Nanobody mutations against an archaeal activator of Hsp90 ATPase homologue

The target is an activator of Hsp90 ATPase homologue 1/2-like C-terminal domain-containing protein from a Candidatus Lokiarchaeota archaeon, possibly just one domain of it: MPKIAGNIKIETNPEKIYNILTDGEQTVKWNPIVNEITVLEEHKYLLKSTIGDMTINKIESVKDVYIKWRMEQSDLHSMGYILEEKLPISKVELWVEFEDKKFKKQFKEAANLTLEGLKKYIDYIEAGGNILEYKKQ

The starting binder is a nanobody (VHH), numbered sequentially along its chain: QVQLVESGGGLVQAGDSLRLSCAASGRTFDIKVIGWFRQAPGKERERVASIKKSDGSADYADSVKGRFTISRDNAKRTLYLQMNTLKPEDTAVYYCAALSKYGDYYWGQGTQVTVSS

The two are predicted to dock like this:
């Protein structure tokens, strides 16, 4: 199964990043590829996104270290965030596993946009921004 | 793919010691970090201690510093966790896990540690 990865450095601690990433409902606020999100059950959501509609389910997590999502009804199979503290920053890796390799470039671009969106959101919060006024780009 | 099997868990009294073992088999070339994690009832899984393959450095959760020691025996392909001065809050399922260079975590089945007061 083909797999891609990207990473980004964010000037904050892993706990703050982890808390944002594990709140699936919050994703629509910061992730530029996510247009709509609907809560289906605890840890399970319906996403409408620029790369297709899908159901996502949090299947693994390790506090401040790791989160894995399983996707259904999509060519995307699974994705995970790996957090590493490198004071004064955290490194965030996003890997994505998918079925058809012809989508490699598209999913790599989406992963990079997701990481950039996450960084912009967190940088805004760290600068004292009001979350209720945040407008993702 | 790496395979991990934990052993050494059990029921002990507060203040006791236990030593956990994790036997590793299969492909280990691509592993960059190996460590111990735990999950207590109603809590998230958390890192306890880990070793980086690149330089052998160990990292510990603040809650276990000074009480737990991670070590490995490369000849036996075995990872250890020496747990001293155990407390009831150390009660959890303990997992051995390996992080690959490609971002995958590989988990053992876990071993229960129960510390009674």
């Amino acid at each position: 199964m083909p797999k891609i990865a990207g990473n980004i450095k964010i000037e904050t601690n892993p706990e703050k990043i982890y808390n944002i990433l594990t709140d699936g409902e919050q994703t629509v606020k910061w992730n530029p590829i996510v247009n709509e999100i609907t809560v289906l059950e605890e840890h399970k959501y319906l996403l409408k996104s620029t790369i297709g509609d899908m159901t996502i389910n949090k299947i693994e997590s390790v506090k401040d270290v790791y989160i894995k999502w399983r996707m259904e009804q999509s060519d995307l199979h699974s994705m995970g965030y790996i957090l590493e503290e490198k004071l004064p920053i955290s490194k965030v890796e996003l890997w994505v596993e998918f079925e058809d390799k012809k989508f490699k470039k598209q999913f790599k671009e989406a992963a990079n946009l997701t990481l950039e969106g996450l960084k912009k959101y967190i940088d805004y919060i760290e600068a004292g921004g009001n979350i209720l006024e945040y407008k993702k780009q | 793919q790496v395979q991990l099997v934990e052993s050494g868990g059990g029921l002990v009294q507060a203040g006791d010691s236990l030593r956990l073992s994790c036997a590793a088999s299969g492909r280990t070339f691509d592993i960059k970090v190996i460590g111990w994690f735990r999950q207590a009832p109603g809590k998230e899984r958390e890192r306890v201690a880990s070793i980086k393959k690149s330089d052998g450095s160990a990292d510990y959760a603040d809650s276990v510093k000074g009480r737990f020691t991670i070590s490995r025996d490369n000849a036996k392909r075995t990872l250890y966790l020496q747990m001293n001065t155990l407390k009831p809050e150390d009660t959890a399922v303990y997992y051995c896990a390996a992080l690959s260079k490609y971002g995958d975590y590989y988990w053992g089945q876990g071993t229960q540690v129960t510390v009674s007061s």

The site lies mostly on the target's strands, which present nonpolar and aromatic residues (A5, V62, Y66, I82, W95) among charged ones (K3, E60, K68, E84, E93). The binder's CDR3 meets these strands, while its framework residues F37, E44, R45 and W107 gather around target Y18, E60, V62 and K63. All structures and binding changes here are computed predictions, unconfirmed by measurement. Every mutation is in the binder, and each mutant is compared with its parent, the best design up to that point.

D104N changes a CDR3 aspartate that forms a salt bridge with target K3. The predicted takeaway is that binding deteriorates sharply. The mutant cannot be placed reliably on the target. Asparagine has nearly the shape of aspartate without its charge, so the attraction to lysine probably helps anchor the loop.

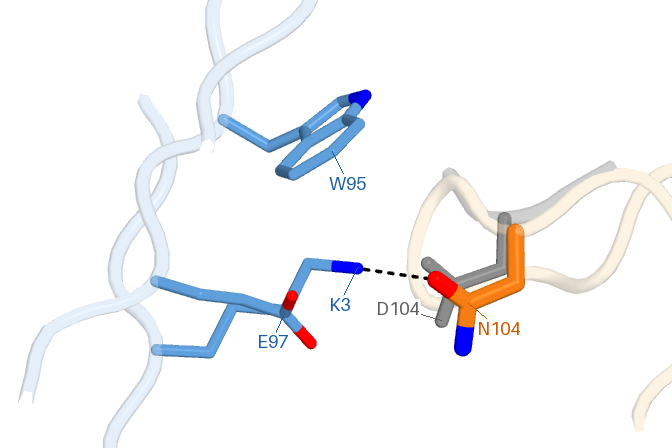
D104N beside target K3, W95 and E97, with the old side chain in gray, the new one in orange and target residues in blue. Dashes in these pictures mark polar contacts in a single prediction; some don't hold up in repeat predictions, and the text doesn't count them.

Y102D and Y105D replace both CDR3 tyrosines. Binder Y102 hydrogen-bonds to target K3 through its backbone, and Y105 rests against target Y66. This form is predicted to perform far worse than the parent, and no dependable bound arrangement emerges. A carboxylate at 105 is plausibly a poor partner for an aromatic ring, especially near target E60, though either mutation could be responsible.

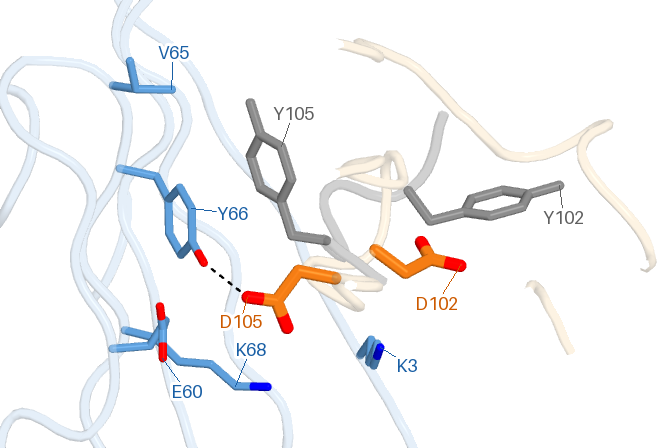
Y102D and Y105D with target K3, E60, Y66 and K68.

G103F adds a ring to CDR3 where glycine offers only a backbone hydrogen bond to target W95. In the prediction, it probably improves binding. F103 lies against target A5, I82, E93 and W95, apparently covering a largely nonpolar patch that glycine leaves bare. This mutant becomes the parent.

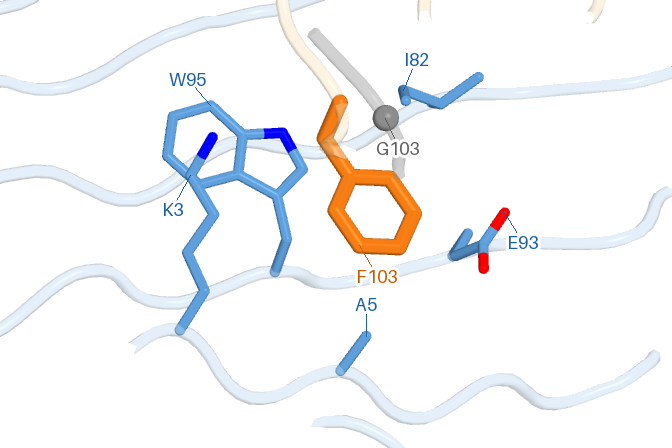
G103F among target K3, A5, I82, E93 and W95.

K32H and Y105L come together. In the parent, K32 of CDR1 forms a salt bridge with target E93, and Y105 touches target Y66. The computed verdict is that binding deteriorates. H32 has no lasting contact with the target, while L105 still meets Y66. Histidine is shorter than lysine and mostly neutral, so the lost charge pair is a likely cause, although the lost ring at 105 may contribute.

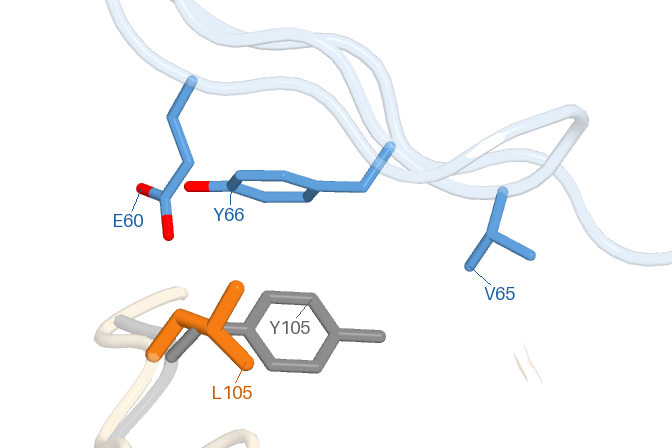
Y105L near target E60, V65 and Y66.

Y102V, D104S and Y105T alter the residues that make the backbone bond to target K3, the salt bridge to K3 and the contact with Y66, respectively. Against the target, this form is expected to fare much worse than the parent. Its position on the target is too uncertain to read contacts from. Losing the charge at 104 could be enough, judging by D104N.

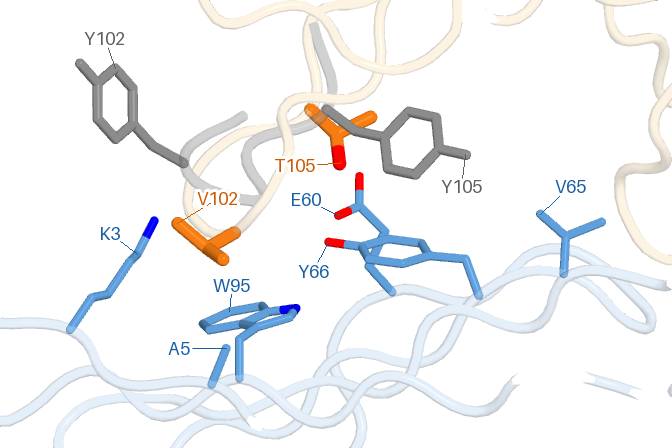
Y102V and Y105T laid onto the parent's pose, with target K3, A5, E60, Y66 and W95.

L99S, Y102K and D104S replace a CDR3 leucine that touches target I82 and both residues that bond to target K3. Together they probably impair binding severely, according to the prediction. Again there is no trustworthy pose. The loop gives up a hydrophobic side chain and an acid while gaining a positive charge near K3, any of which might unsettle it.

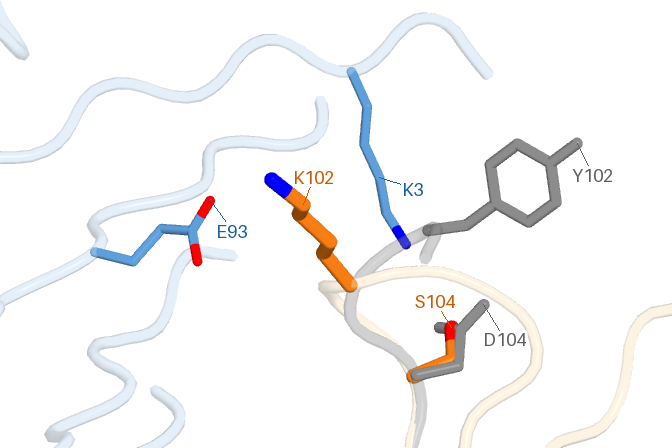
Y102K and D104S laid onto the parent's pose, with target K3 and E93.

K52Q, F103V and Y105Q span CDR2 and CDR3. Binder K52 forms a salt bridge with target E84, F103 covers the patch by target I82 and W95, and Y105 meets Y66. The predicted result is a large loss of binding, with no well-defined complex. A charge and two aromatic rings disappear at once, so their shares cannot be separated.

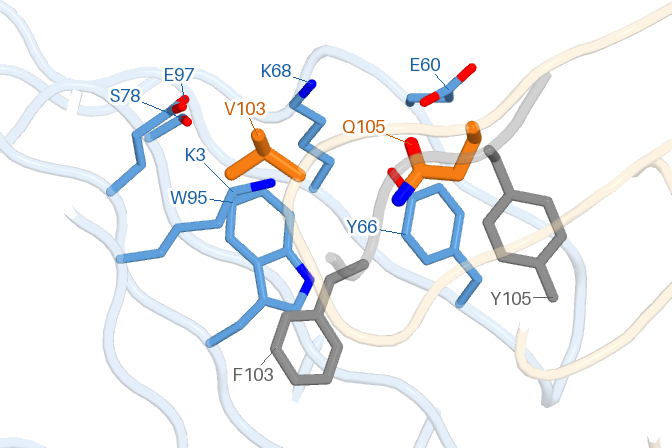
F103V and Y105Q laid onto the parent's pose, with target K3, E60, Y66, K68 and W95.

K32R and Y102G change the lysine paired with target E93 and the tyrosine whose backbone bonds to target K3. This form is computed to perform better than the parent. R32 keeps the salt bridge and G102 keeps the backbone bond, while F103 loses touch with E93. Arginine may engage the carboxylate better, or glycine may let the loop settle more comfortably, but the contacts do not say which. Both mutations are carried forward.

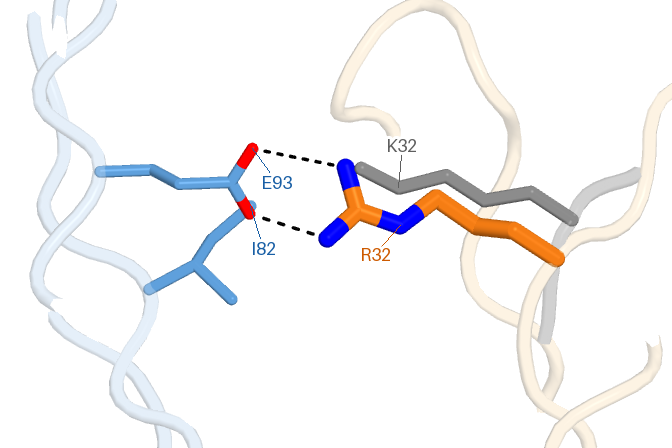
K32R with target I82 and E93.

A58I, F103Y and Y105F come next. Binder A58 in CDR2 has no regular target contact, F103 lies against target A5, I82 and W95, and Y105 against Y66. The prediction is that this combination probably improves binding. Y103 stays on I82 and W95, leaves A5, touches and hydrogen-bonds to E93, and makes a backbone hydrogen bond to Y66. F105 remains against Y66, and I58 stays clear of the target.

Elsewhere, binder L99 now reaches target Y66, D104 pairs with target K68, and R45 loses its contact with target V62. A ring that covers the patch and also offers E93 a hydroxyl is an attractive explanation, but no mutant tests F103Y alone. All three mutations enter the new parent.

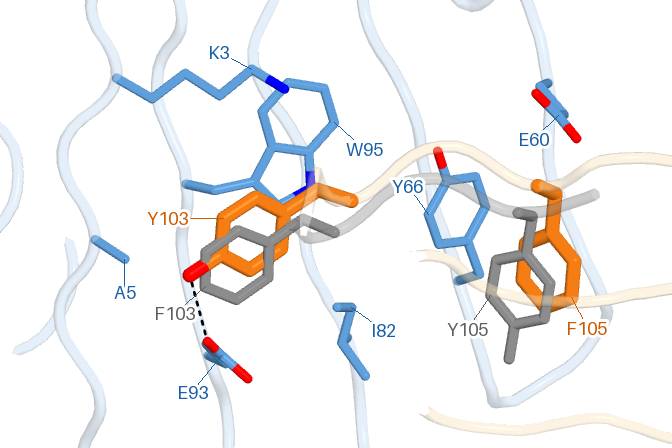
F103Y and Y105F with target A5, E60, Y66, I82, E93 and W95.

L99V shortens the leucine that touches target Y66 and I82. Here the predicted takeaway is that binding deteriorates. V99 only grazes I82. Binder Y103 gains contact with target A5 but loses its backbone bond to Y66, and D104 switches from K68 to K3. Valine is still hydrophobic, so the likely problem is reach: leucine spans a gap that valine cannot.

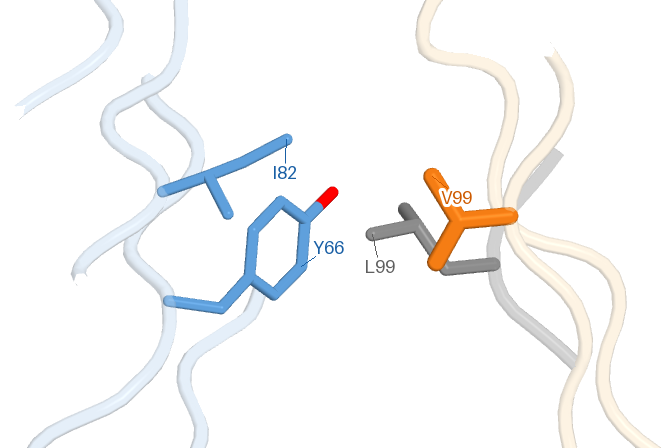
L99V with target Y66 and I82.

D104S and F105P replace the acid paired with target K68 and the ring against target Y66. This form is modelled as performing far worse than the parent. S104 hydrogen-bonds to Y66 and K68, and P105 still touches Y66, but binder L99 loses both Y66 and I82, and Y103 loses its backbone bond. Binder R32 also comes close to the like charge of target K91. New hydrogen bonds from binder E44 and G102 evidently do not compensate. Serine probably cannot stand in for the charge, and proline may distort the loop.

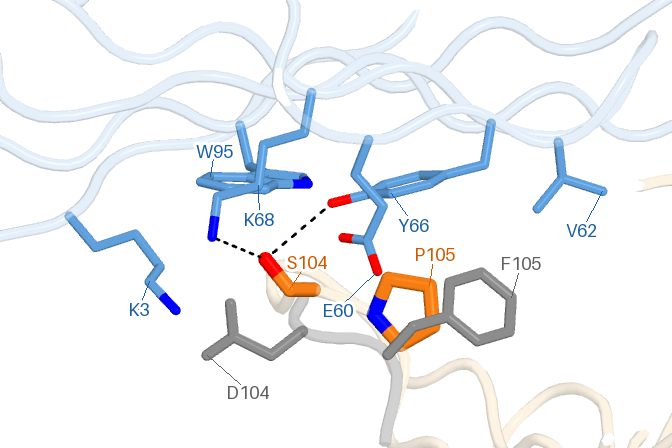
D104S and F105P with target K3, E60, Y66, K68 and W95.

F105M swaps the ring against target Y66 for a flexible, nonpolar chain. By the prediction, it probably makes little or no difference to binding. M105 touches both Y66 and E60, and binder Y103 picks up target A5. Position 105 thus seems to need nonpolar bulk more than aromaticity. The parent keeps F105.

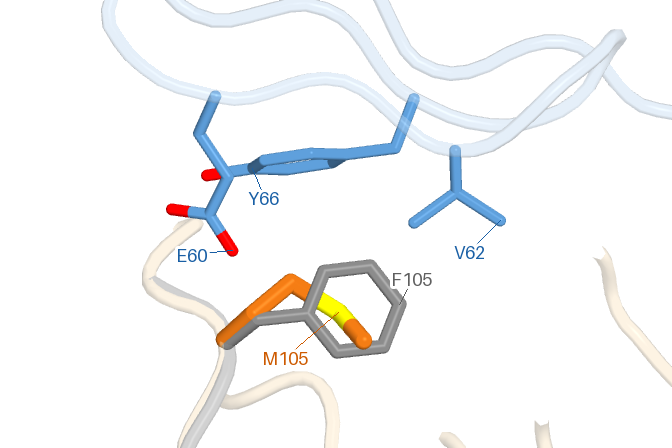
F105M with target E60, V62 and Y66.

R32V and Y103N change both binder residues that bond to target E93, of which Y103 also touches I82 and W95 and bonds to Y66. The computed outcome is that binding deteriorates. V32 makes no persistent contact, and binder L99 slips off Y66. N103 retains the hydrogen bonds to E93 and Y66 and still touches I82 and W95. The missing salt bridge, the smaller side chain over the patch, or both may explain the loss.

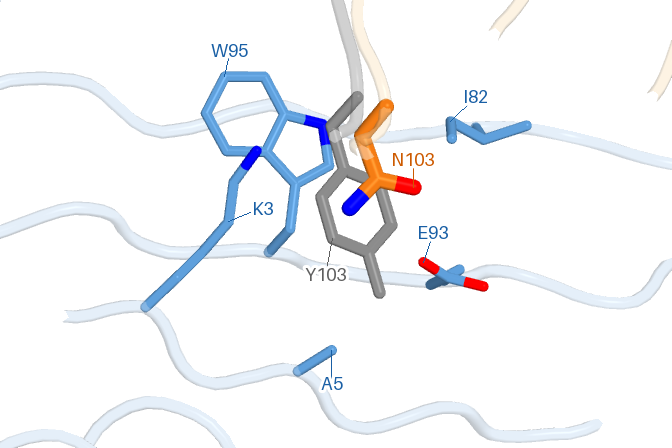
Y103N with target A5, I82, E93 and W95.

L99N, G102K and F105Y alter the leucine against target Y66 and I82, the glycine bonded to K3 and the ring against Y66. This form is predicted to do much worse than the parent. N99 hardly reaches I82, whereas K102 and Y105 preserve their positions' contacts. Binder Y103 loses its hydrogen bonds to Y66 and E93, gaining a backbone bond to W95 and contact with A5, and R45 returns to target V62. Earlier parents tolerate Y105, so suspicion falls mainly on the short, polar residue at 99 and the positive charge near K3.

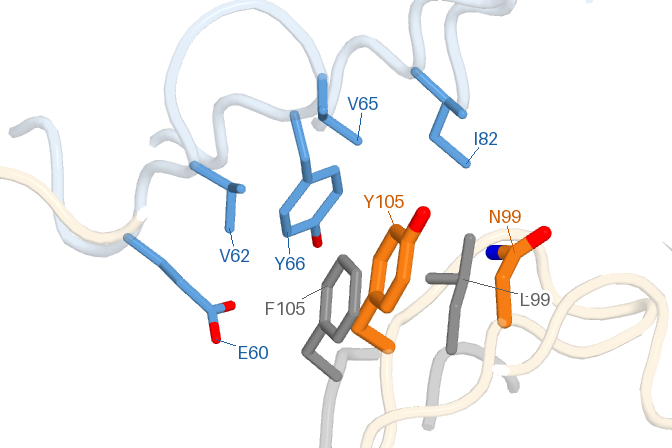
F105Y and L99N with target E60, V62, Y66 and I82.

L99R, Y103F and D104N replace the leucine against target Y66 and I82, the tyrosine bonded to Y66 and E93, and the acid paired with K68. The set probably impairs binding, as modelled. R99 keeps only I82, and N104 holds no stable contact. F103 lies against K3, A5, E93 and W95 without those hydrogen bonds, and binder R32 loses its salt bridge to E93. The weakened polar network is a plausible cause, but no single mutation can be blamed.

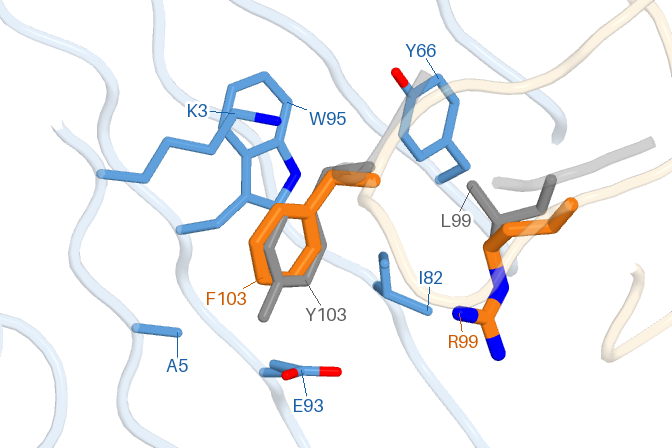
Y103F and L99R with target K3, A5, Y66, I82, E93 and W95.

The best design overall carries K32R, A58I, Y102G, G103Y and Y105F relative to the start. It has a confidently modelled interface and is predicted to bind far better than the starting nanobody: QVQLVESGGGLVQAGDSLRLSCAASGRTFDIRVIGWFRQAPGKERERVASIKKSDGSIDYADSVKGRFTISRDNAKRTLYLQMNTLKPEDTAVYYCAALSKGYDFYWGQGTQVTVSS

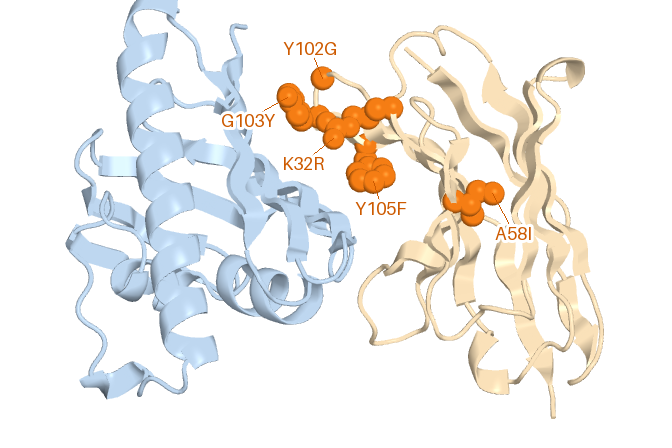
The final complex, with the target in pale blue, the binder in pale orange and the side chains that differ from the start as orange spheres.

For this target, the predictions favor a nonpolar CDR3 core flanked by charge pairs. Binder position 103 does best with an aromatic ring over target I82 and W95, with tyrosine also bonding to E93. Position 99 suits leucine, which reaches Y66 and I82, and 105 suits a bulky, largely nonpolar residue such as phenylalanine or methionine against Y66. Position 104 favors aspartate to meet target K3 or K68, and 32 a long basic side chain for E93. Position 102 bonds through its backbone and can be glycine. Binder K52 pairs with target E84, though its value is not tested alone, and the framework contacts around target V62 and K63 are never mutated.

The predictions argue against neutralizing 104 or shortening 99. Less certainly, because these appear only in combinations, they disfavor polar residues at 99, a charge at 102, small polar residues or proline at 105, and loss of the positive charge at 32.